# Reading an Antibody Interface on a Putative NADH Dehydrogenase-like Protein

## The site and the starting pair

The target is a putative NADH dehydrogenase-like protein from Candidatus Promineifilum; the sequence shown may be only one domain of it. The binder is an antibody Fv, a heavy-chain and a light-chain variable domain.

Target sequence: MNGPNYLERAETILAQWLGELTRPQANRINVAIEAADLLPAIHALVDARWGYLAAITGLDPGEATGALWVLYHFAEGAAVVTLQVTVPREQPVVPTIRDLIPLAGIYEQELGEVLGVGISGAPVGGRLFLPDDWPDDVYPLRKEFQPA

Starting antibody: VH: QVQLVQSGAEVKKPGSSVKVSCKASGGTFSSSYLSWVRQAPGQGLEWMGWINFVIGYPNYAQKFQGRVIITADESSNTAYMELNSLKSEDTAVYYCAKPLSRQDDDGTITYIFVMDIWGQGTMVTVSS VL: DIVLTQTPLSLPVSLGDQASISCRSSQSLLTSSGNSFLHWYLQKPGQSPKLLIYKASNRLSGVPDRFSGSGSGTDFTLKISRVEAEDLGVYFCSQTTKKFPITFGAGTKLELK

Computed backbone of the complex, before any changes:
């Protein structure tokens, strides 16, 4: 692929959803996306064939924020575009993206199990990551979690 | 200290075109984006569109779609706005503007898409 | 398009007065991150707009601390604690929550009585 402008292409693809953009490193950008815009934004990346989904991660920035972060990492060569969705801590829900990107289902299951983020439109299933006898509604990646 | 320096005032007849330039002085365009905004005499501000300066892809406000052409020449550090089929209501001062950037303590750069640095403006008068 | 309604359209003051300018948005500008992408500019006669406040309450470096912005969602206020002669001009609010199109309020002229 010819061009050092992978990130600028992604910015152009995502242009209508930019309010601010963070560049933590030369090869990375972070874009805050509203949950309602997530599917259209990912659809735009997929339609433009910009990279691939490398991971979905969850982050608890602290109970005082009232929020959780869901991060969708797309990669093209060394370039990484992260879509950051902020969800309310008490009703943390993102839409499933598995109809656009089938592999996302595994990442989405992990997110639900370890951080308690609901995935709307996802199939109901058993656990993949936590033990079957793990307590319901106890999420090990949340800041308030204390191992027993 | 980046300054945006625009081309000089123009007087045009209805039906003609105008092309306004905007050049960074004292630096380069540090962000990927440059906006064009106009202001009719005694009126408010109206956003026309923007361009990703590095790859040359513009986006236009719907009102101007089909009449405006925004381009960029990275090698000369200059952006252009061309407005075609001019009418008397296109009489305005035309500005270019770039977004705010900030560097955090950890070296992270944040671009906030608000117009921070403005060119001096280019008066375009459309009259017979 | 998001419409921004400023009040008042004209604000006569004496130097040293406190001034308060309102901007109301036709749609909420609040994002899920708690940010409101509403910005304030001052335009003096014959000059380009100058950014003062971004994201509702963040003062740009070099802007005097007598300027403060507040508000969230649909209702925003710019306050000047003690008006000085260099503060006279037209104040605009602007939003960048939906970039297409970016929109501006009609302006509030801060002028001497």
């Amino acid at each position: 692929m010819n061009g050092p402008n992978y990130l600028e292409r992604a910015e152009t693809i995502l242009a209508q959803w930019l309010g601010e953009l963070t560049r933590p490193q030369a090869n990375r950008i972070n874009v805050a996306i509203e949950a309602a815009d997530l599917l259209p934004a990912i659809h735009a990346l997929v339609d433009a064939r910009w990279g691939y989904l490398a991971a979905i991660t969850g982050l608890d920035p602290g109970e005082a924020t009232g929020a959780l972060w869901v991060l969708y990492h797309f990669a093209e060569g060394a370039a990484v575009v992260t879509l950051q969705v902020t969800v309310p801590r008490e009703q943390p829900v993102v839409p499933t993206i598995r109809d656009l990107i089938p592999l996302a289902g595994i990442y989405e299951q992990e997110l639900g199990e370890v951080l308690g983020v609901g995935i709307s439109g996802a199939p109901v299933g058993g656990r993949l990551f936590l033990p079957d006898d793990w307590p319901d509604d106890v999420y090990p990646l949340r800041k308030e979690f204390q191992p027993a | 200290q980046v300054q945006l320096v625009q081309s000089g005032a123009e007087v045009k007849k209805p039906g003609s075109s105008v092309k306004v330039s905007c050049k960074a002085s004292g630096g380069t365009f540090s962000s990927s984006y440059l906006s064009w905004v106009r202001q009719a005499p005694g009126q408010g501000l109206e956003w026309m569109g923007w361009i990703n300066f590095v790859i040359g892809y513009p986006n236009y406000a719907q009102k101007f779609q089909g009449r405006v052409i925004i381009t960029a020449d990275e090698s000369s550090n200059t952006a252009y706005m061309e407005l075609n089929s001019l009418k008397s209501e296109d009489t305005a001062v035309y500005y270019c503007a770039k977004p705010l950037s900030r560097q955090d303590d950890d070296g992270t750069i944040t671009y906030i898409f608000v117009m921070d640095i403005w060119g001096q403006g280019t008066m375009v008068t459309v009259s017979s | 398009d998001i419409v921004l309604t400023q009040t008042p359209l004209s604000l006569p003051v004496s130097l040293g007065d406190q001034a308060s300018i309102s901007c109301r948005s036709s749609q909420s500008l609040l994002t899920s991150s708690g940010n409101s992408f509403l910005h304030w500019y001052l335009q003096k006669p014959g000059q380009s707009p100058k950014l003062l406040i971004y994201k509702a309450s963040n003062r740009l470096s070099g802007v005097p601390d007598r300027f403060s912005g507040s508000g969230s969602g649909t209702d925003f206020t710019l306050k000047i604690s003690r008006v000085e002669a260099e503060d006279l001009g037209v104040y605009f609010c602007s939003q960048t929550t939906k970039k297409f199109p970016i929109t501006f309020g009609a302006g509030t002229k801060l002028e001497l009585k």

Residues are numbered sequentially along each chain as shown, not by an antibody numbering scheme. Every structure and every verdict on binding here is computed by structure prediction; nothing has been measured at the bench.

The target's site combines a helix carrying Glu8, Arg9, Glu11, Thr12 and Ala15, a loop from Gln16 to Gly19, and a strand from Glu20 to Arg23 that leads into Pro24. Glu34 and Thr86 lie at its edge. In the starting model, heavy-chain CDR-H2 covers the helix and CDR-H3 runs along the strand, while the light chain reaches the loop, Glu20, Glu34 and Thr86. Each round mutates the parent sequence, the best design so far.

## CDR-H2, CDR-H3 and the light-chain aromatics

Round 1 combines heavy-chain Y57V/T108W/F113N. In the parent sequence, Tyr57 lies against the target's Thr12 and Thr108 against Pro24. Phe113 covers Leu18, Gly19, Glu20 and Leu21, and its backbone pairs with that of Gly19. The calculation strongly disfavors the trio, so the parent sequence stays. No trustworthy placement emerges for the mutant. A likely contributor is the exchange of a large aromatic for small, polar Asn at 113, but the three mutations cannot be separated.

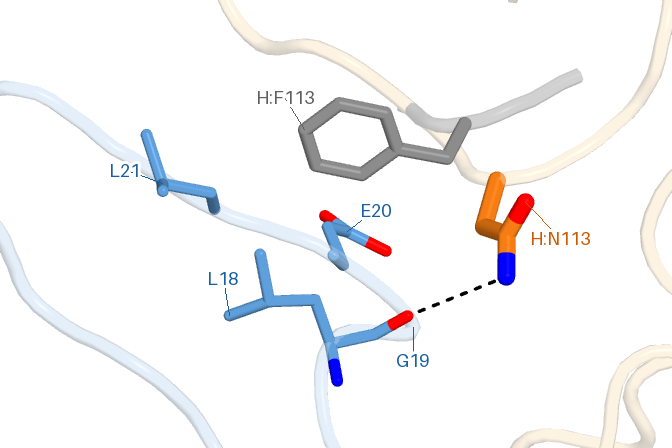
Heavy-chain F113N with the target's Leu18, Gly19, Glu20 and Leu21; the old side chain is gray, the new one orange and the target's residues blue. Throughout, dashed lines are the polar contacts of just the one model drawn; the text follows the consensus of the predictions, so the two can differ.

Round 2 moves to the light chain with S33T/K99I/F100T. Ser33 only grazes the target's Thr86, Lys99 has no lasting contact, and Phe100 lies against Ala15 and Gln16. The modelled interaction is essentially unchanged, and the parent sequence is kept. Ile99 now covers Ala15, Gln16 and Leu18, while Thr100 keeps only Gln16; heavy-chain Asn52 also gains a hydrogen bond to Glu11. The new greasy contact from Ile99 may offset the lost aromatic one.

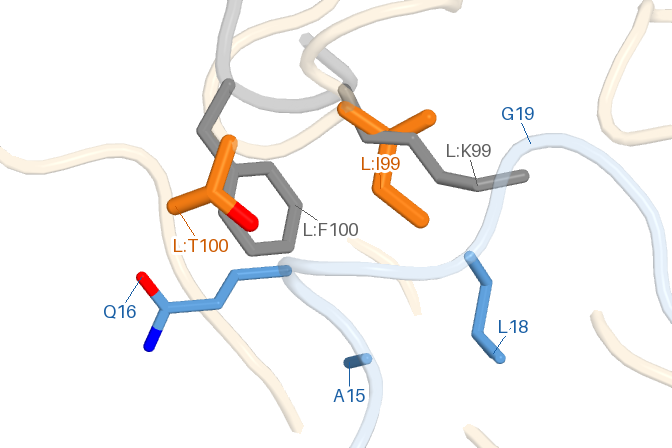
Light-chain K99I and F100T beside the target's Ala15, Gln16, Leu18 and Gly19.

Round 3 tests heavy-chain T108S/T110Q with light-chain T96S. Thr108 sits against the target's Pro24, Thr110 brushes Glu20, Leu21 and Thr22, and light-chain Thr96 just reaches Gly19. This combination ranks far worse and is dropped. The prediction offers no reliable arrangement of the mutant to inspect, so contacts cannot explain the drop. Ser108 does lack the methyl group that Thr can offer Pro24, a possible but unproven factor.

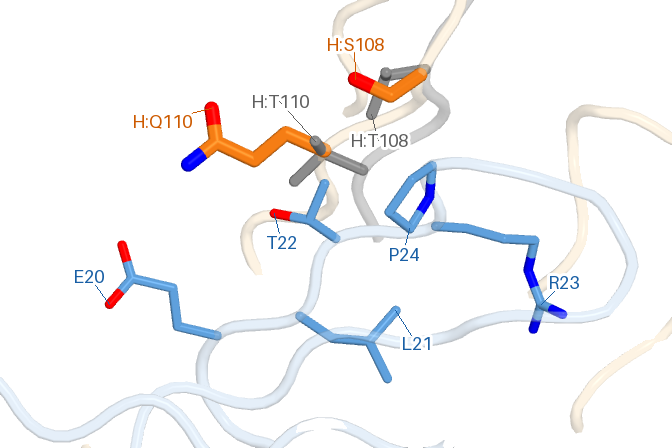
Heavy-chain T108S and T110Q near the target's Glu20, Leu21, Thr22, Arg23 and Pro24.

Round 4 is a single mutation, light-chain F37G. Phe37 rests its ring on the target's Gly19 and Glu20. Removing it is predicted to weaken binding greatly, and the parent sequence carries on. The model no longer commits to a binding arrangement. Since nothing else changes, the loss traces to this position, probably because Gly has no side chain to cover that surface.

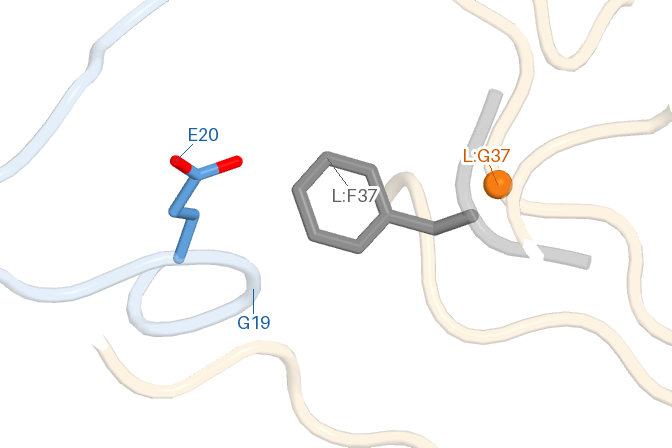
Light-chain F37G at the target's Gly19 and Glu20.

Round 5 pairs heavy-chain T108F/I112L with light-chain F100Y. The starting residues touch Pro24 (Thr108), Glu20 (Ile112), and Ala15 with Gln16 (Phe100). Again the predicted binding falls sharply, and the mutations are discarded. No dependable interface is modelled. Phe is much bulkier than Thr and may fit poorly near Pro24, but the round does not isolate it from its two companions.

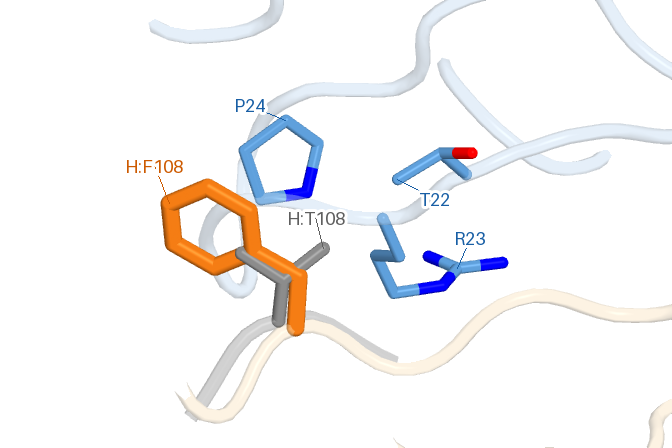
Heavy-chain T108F by the target's Thr22, Arg23 and Pro24.

Round 6 brings together heavy-chain Y57F/I109T and light-chain F37N. Tyr57 contacts the target's Thr12, Ile109 pairs backbone to backbone with Arg23, and light-chain Phe37 covers Gly19 and Glu20. The calculation disfavors this set by a wide margin, leaving the parent sequence in place. The mutant's position on the target is left unresolved. Asn37 gives up the aromatic ring, which fits the result of F37G, though the other two mutations may also contribute.

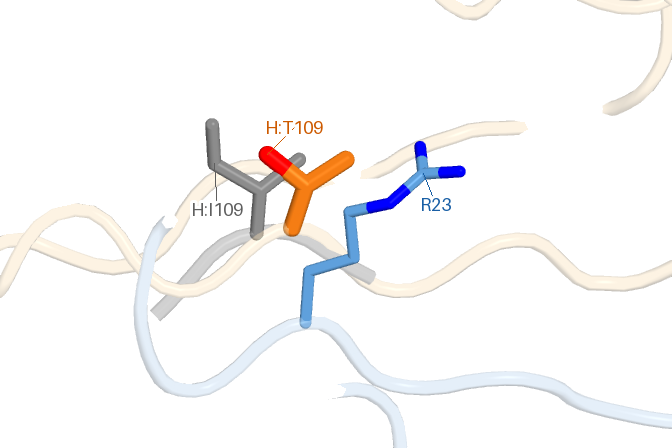
Heavy-chain I109T beside the target's Arg23.

## The Glu11 patch and the Glu34 corner

Round 7 changes heavy-chain Y33K/Y111N and light-chain S32P. Tyr33 lies on the target's Glu11 and hydrogen-bonds to its backbone. Tyr111 pairs its backbone with Leu21 and covers that residue. Light-chain Ser32 bonds to Glu34 through both backbone and side chain, and its side chain also reaches the backbone of Thr86.

The trio ranks worse, and the parent sequence is retained. Lys33 does form salt bridges with Glu8 and Glu11, and Asn111 bonds to the backbone of Leu18 and Gly19, but the whole pose shifts. Ile109 now pairs with Leu21 instead of Arg23, Thr108 leaves Pro24, and Pro32 merely skims Glu20 and Glu34. One plausible cost is the loss of Ser32's polar hydroxyl, which Pro cannot replace.

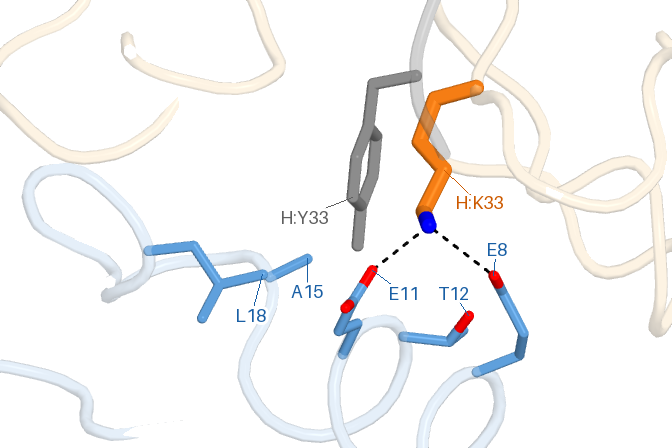
Heavy-chain Y33K with the target's Glu8, Glu11, Thr12, Ala15 and Leu18.

Round 8 tries light-chain S33A/K98R/F100T. Ser33 has its slight touch on the target's Thr86, Lys98 makes no stable contact, and Phe100 covers Ala15 and Gln16. This version is predicted to strengthen binding and becomes the new parent sequence. Arg98 forms a salt bridge with Glu34, lies against Trp17 and Glu34, and pairs its backbone with Trp17. Thr100 lets go of the target, and Ala33 still only grazes Thr86. The likeliest gain is the positive charge now settled beside acidic Glu34, although the three mutations arrive together.

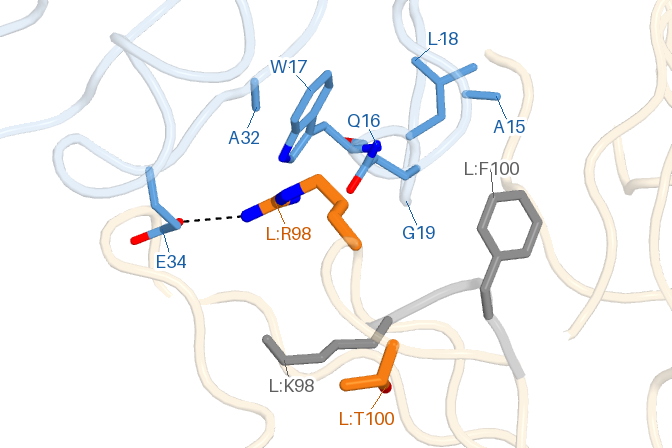
Light-chain K98R and F100T among the target's Ala15, Gln16, Trp17, Leu18, Gly19, Ala32 and Glu34.

Round 9 adds heavy-chain S31E and light-chain T31V/R98F. Heavy-chain Ser31 hydrogen-bonds to the target's Glu8, light-chain Thr31 lightly meets Glu34, and Arg98 holds Trp17 and Glu34. The modelled interaction becomes far weaker, so none of the three is carried forward. No convincing complex is predicted. Charge offers a reasonable inference: Glu31 brings an acid near Glu8, while Phe98 removes the positive partner of Glu34. Their shares remain unknown.

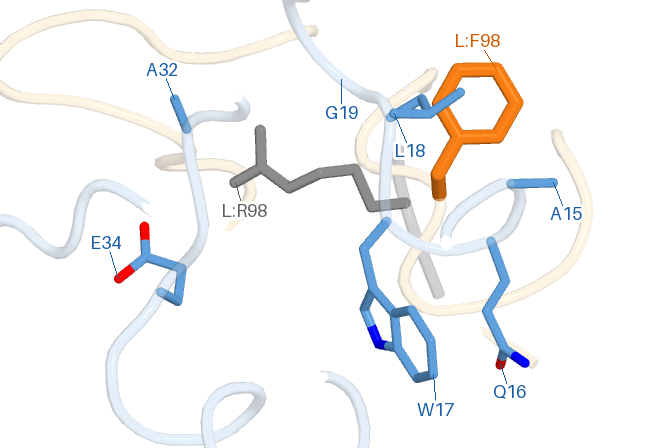
Light-chain R98F with the target's Ala15, Gln16, Trp17, Leu18, Gly19, Ala32 and Glu34.

Round 10 isolates that light-chain position with R98H, replacing the Arg that bridges to the target's Glu34 and lies on Trp17. It ranks worse, and Arg98 remains in the parent sequence. His98 keeps the backbone pairing and the contact with Trp17 but loses the salt bridge. Since His is usually mostly uncharged near neutral pH, the missing charge is a sensible explanation.

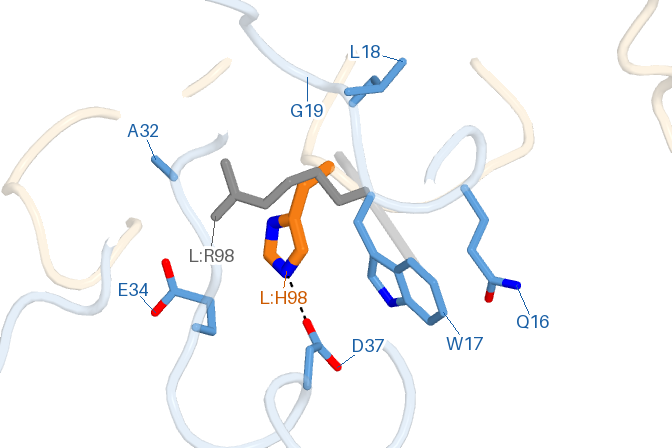
Light-chain R98H near the target's Gln16, Trp17, Leu18, Gly19, Ala32, Glu34 and Asp37.

Round 11 makes one heavy-chain mutation, Y33D. In this parent sequence Tyr33 touches the target's Glu11 and Leu18 and hydrogen-bonds to the backbone of Glu11. The calculation favors Asp, and the mutation is adopted. Yet Asp33 sits close to Glu11, a pairing of like charges that should repel, and Ile112 loses its contact with Glu20. Light-chain Lys99 gains contact with Ala15, but the contacts do not really explain the improvement.

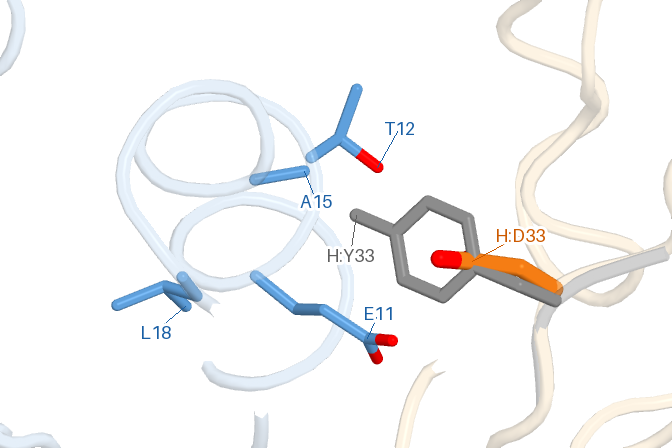
Heavy-chain Y33D facing the target's Glu11, Thr12, Ala15 and Leu18.

## CDR-H3 along the target strand

Round 12 combines heavy-chain T108M/Y111N with light-chain T31H. Thr108 lies on the target's Pro24, Tyr111 covers Leu21 while pairing with its backbone, and light-chain Thr31 barely reaches Glu34. Predicted binding is much weaker, and the parent sequence is unchanged.

This time the mutant has a visible interface. Met108 spreads over Thr22, Arg23 and Pro24, and His31 contacts Ala32, Ile33 and Glu34, with hydrogen bonds to Glu34 and the backbone of Ala32. Asn111 keeps its backbone pairing but no longer covers Leu21, and light-chain Ser32 loses its bond to Thr86. Polar Asn is a poorer match for greasy Leu21, but that alone hardly accounts for so large a fall.

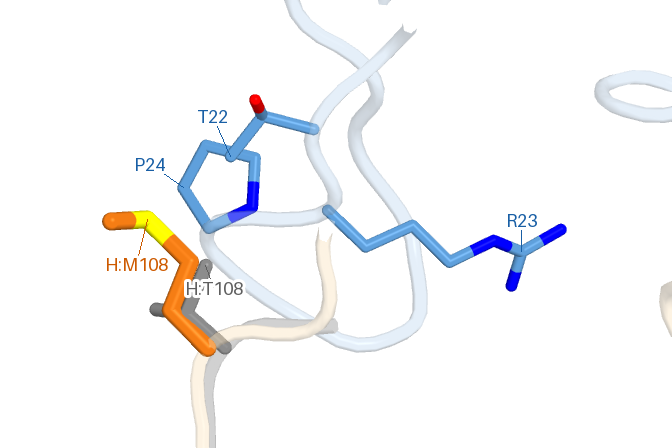
Heavy-chain T108M against the target's Thr22, Arg23 and Pro24.

Round 13 tests heavy-chain Y111I/I112L with light-chain T97L. Tyr111 pairs with and covers the target's Leu21, Ile112 lightly touches Gly19 and Glu20, and light-chain Thr97 skims Leu18. The set ranks better and becomes the parent sequence. Ile111 keeps both contacts with Leu21, Leu112 stays lightly placed, and Leu97 now also reaches Gly19. Elsewhere, Phe113 gains Glu11 and Asn52 gains Glu8, while Trp50 leaves Ala15. Greasy Ile111 suits Leu21, but the credit belongs to the set.

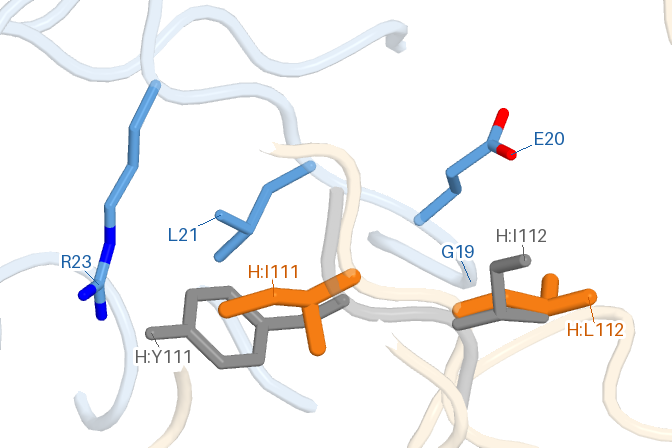
Heavy-chain Y111I and I112L beside the target's Gly19, Glu20, Leu21 and Arg23.

Round 14 changes only heavy-chain L112R, at a residue that lightly touches the target's Gly19 and Glu20. It is predicted to weaken binding greatly, and Leu112 is retained. Arg112 actually gathers contacts, lying on Ala15, Leu18 and Leu21, bonding to the backbone of Glu11 and pairing with Gly19. Meanwhile, Thr108 leaves Pro24 and replaces Ile109 as the backbone partner of Arg23. A long, charged side chain may force this rearrangement, but the contact list does not explain the size of the loss.

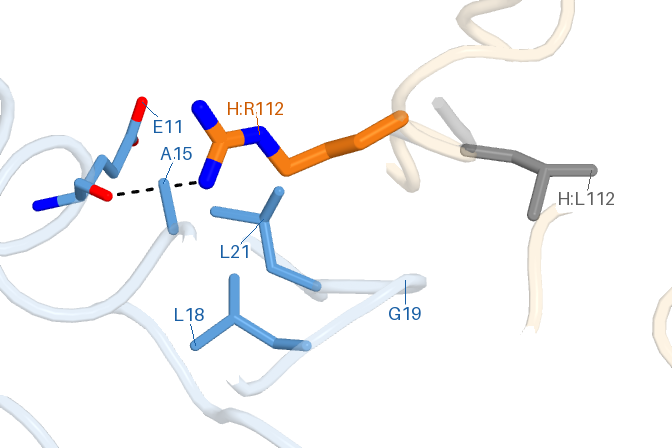
Heavy-chain L112R with the target's Glu11, Ala15, Leu18, Gly19 and Leu21, the old binder laid onto the new pose.

## The complete interface

The best design is the one adopted in round 13. It carries heavy-chain Y33D/Y111I/I112L and light-chain S33A/T97L/K98R/F100T, and is predicted to bind far more strongly than the starting antibody. In its own model, Arg98 bridges to the target's Asp37 rather than Glu34, and Lys99 forms a salt bridge with Glu11.

Final antibody: VH: QVQLVQSGAEVKKPGSSVKVSCKASGGTFSSSDLSWVRQAPGQGLEWMGWINFVIGYPNYAQKFQGRVIITADESSNTAYMELNSLKSEDTAVYYCAKPLSRQDDDGTITILFVMDIWGQGTMVTVSS VL: DIVLTQTPLSLPVSLGDQASISCRSSQSLLTSAGNSFLHWYLQKPGQSPKLLIYKASNRLSGVPDRFSGSGSGTDFTLKISRVEAEDLGVYFCSQTLRKTPITFGAGTKLELK

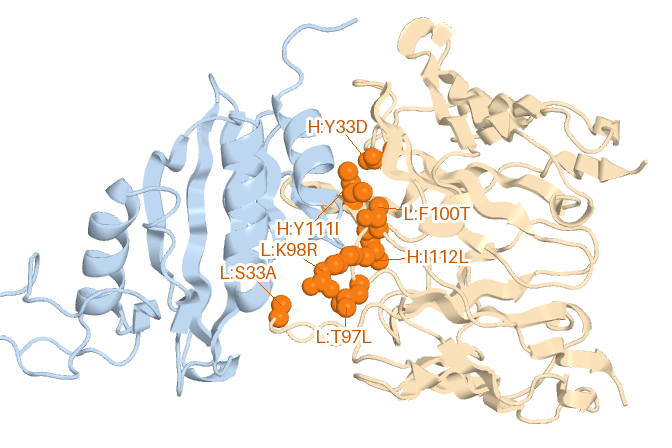
The whole final complex, with the target pale blue, the binder pale orange and the side chains that differ from the start shown as orange spheres.

## What this target wants from a binder

The predictions favor a light chain with an aromatic at 37 to cover the target's Gly19 and Glu20; F37G alone is costly. They also favor Arg at 98, a positive charge within reach of Glu34 or Asp37, over His. Lys99 can answer Glu11, although K99I came through a mixed round without a clear penalty. Ser32 is worth keeping for Glu34 and Thr86, with the caution that S32P was never tested alone. Phe100 seems dispensable, since F100T appears in both a neutral and a favorable set.

On the heavy chain, the predictions favor a greasy residue at 111 against Leu21, and Leu rather than Arg at 112. Keeping Tyr57, Thr108, Ile109 and Phe113 is prudent: every round that changed any of them ranked far worse, but always with other mutations present. Asp33 is favored on its own despite facing Glu11, so it should not be read as a general license to place acids here. On a surface this rich in glutamate, added positive charge helps only where the surrounding fit survives, as Arg98 and Arg112 show from opposite sides.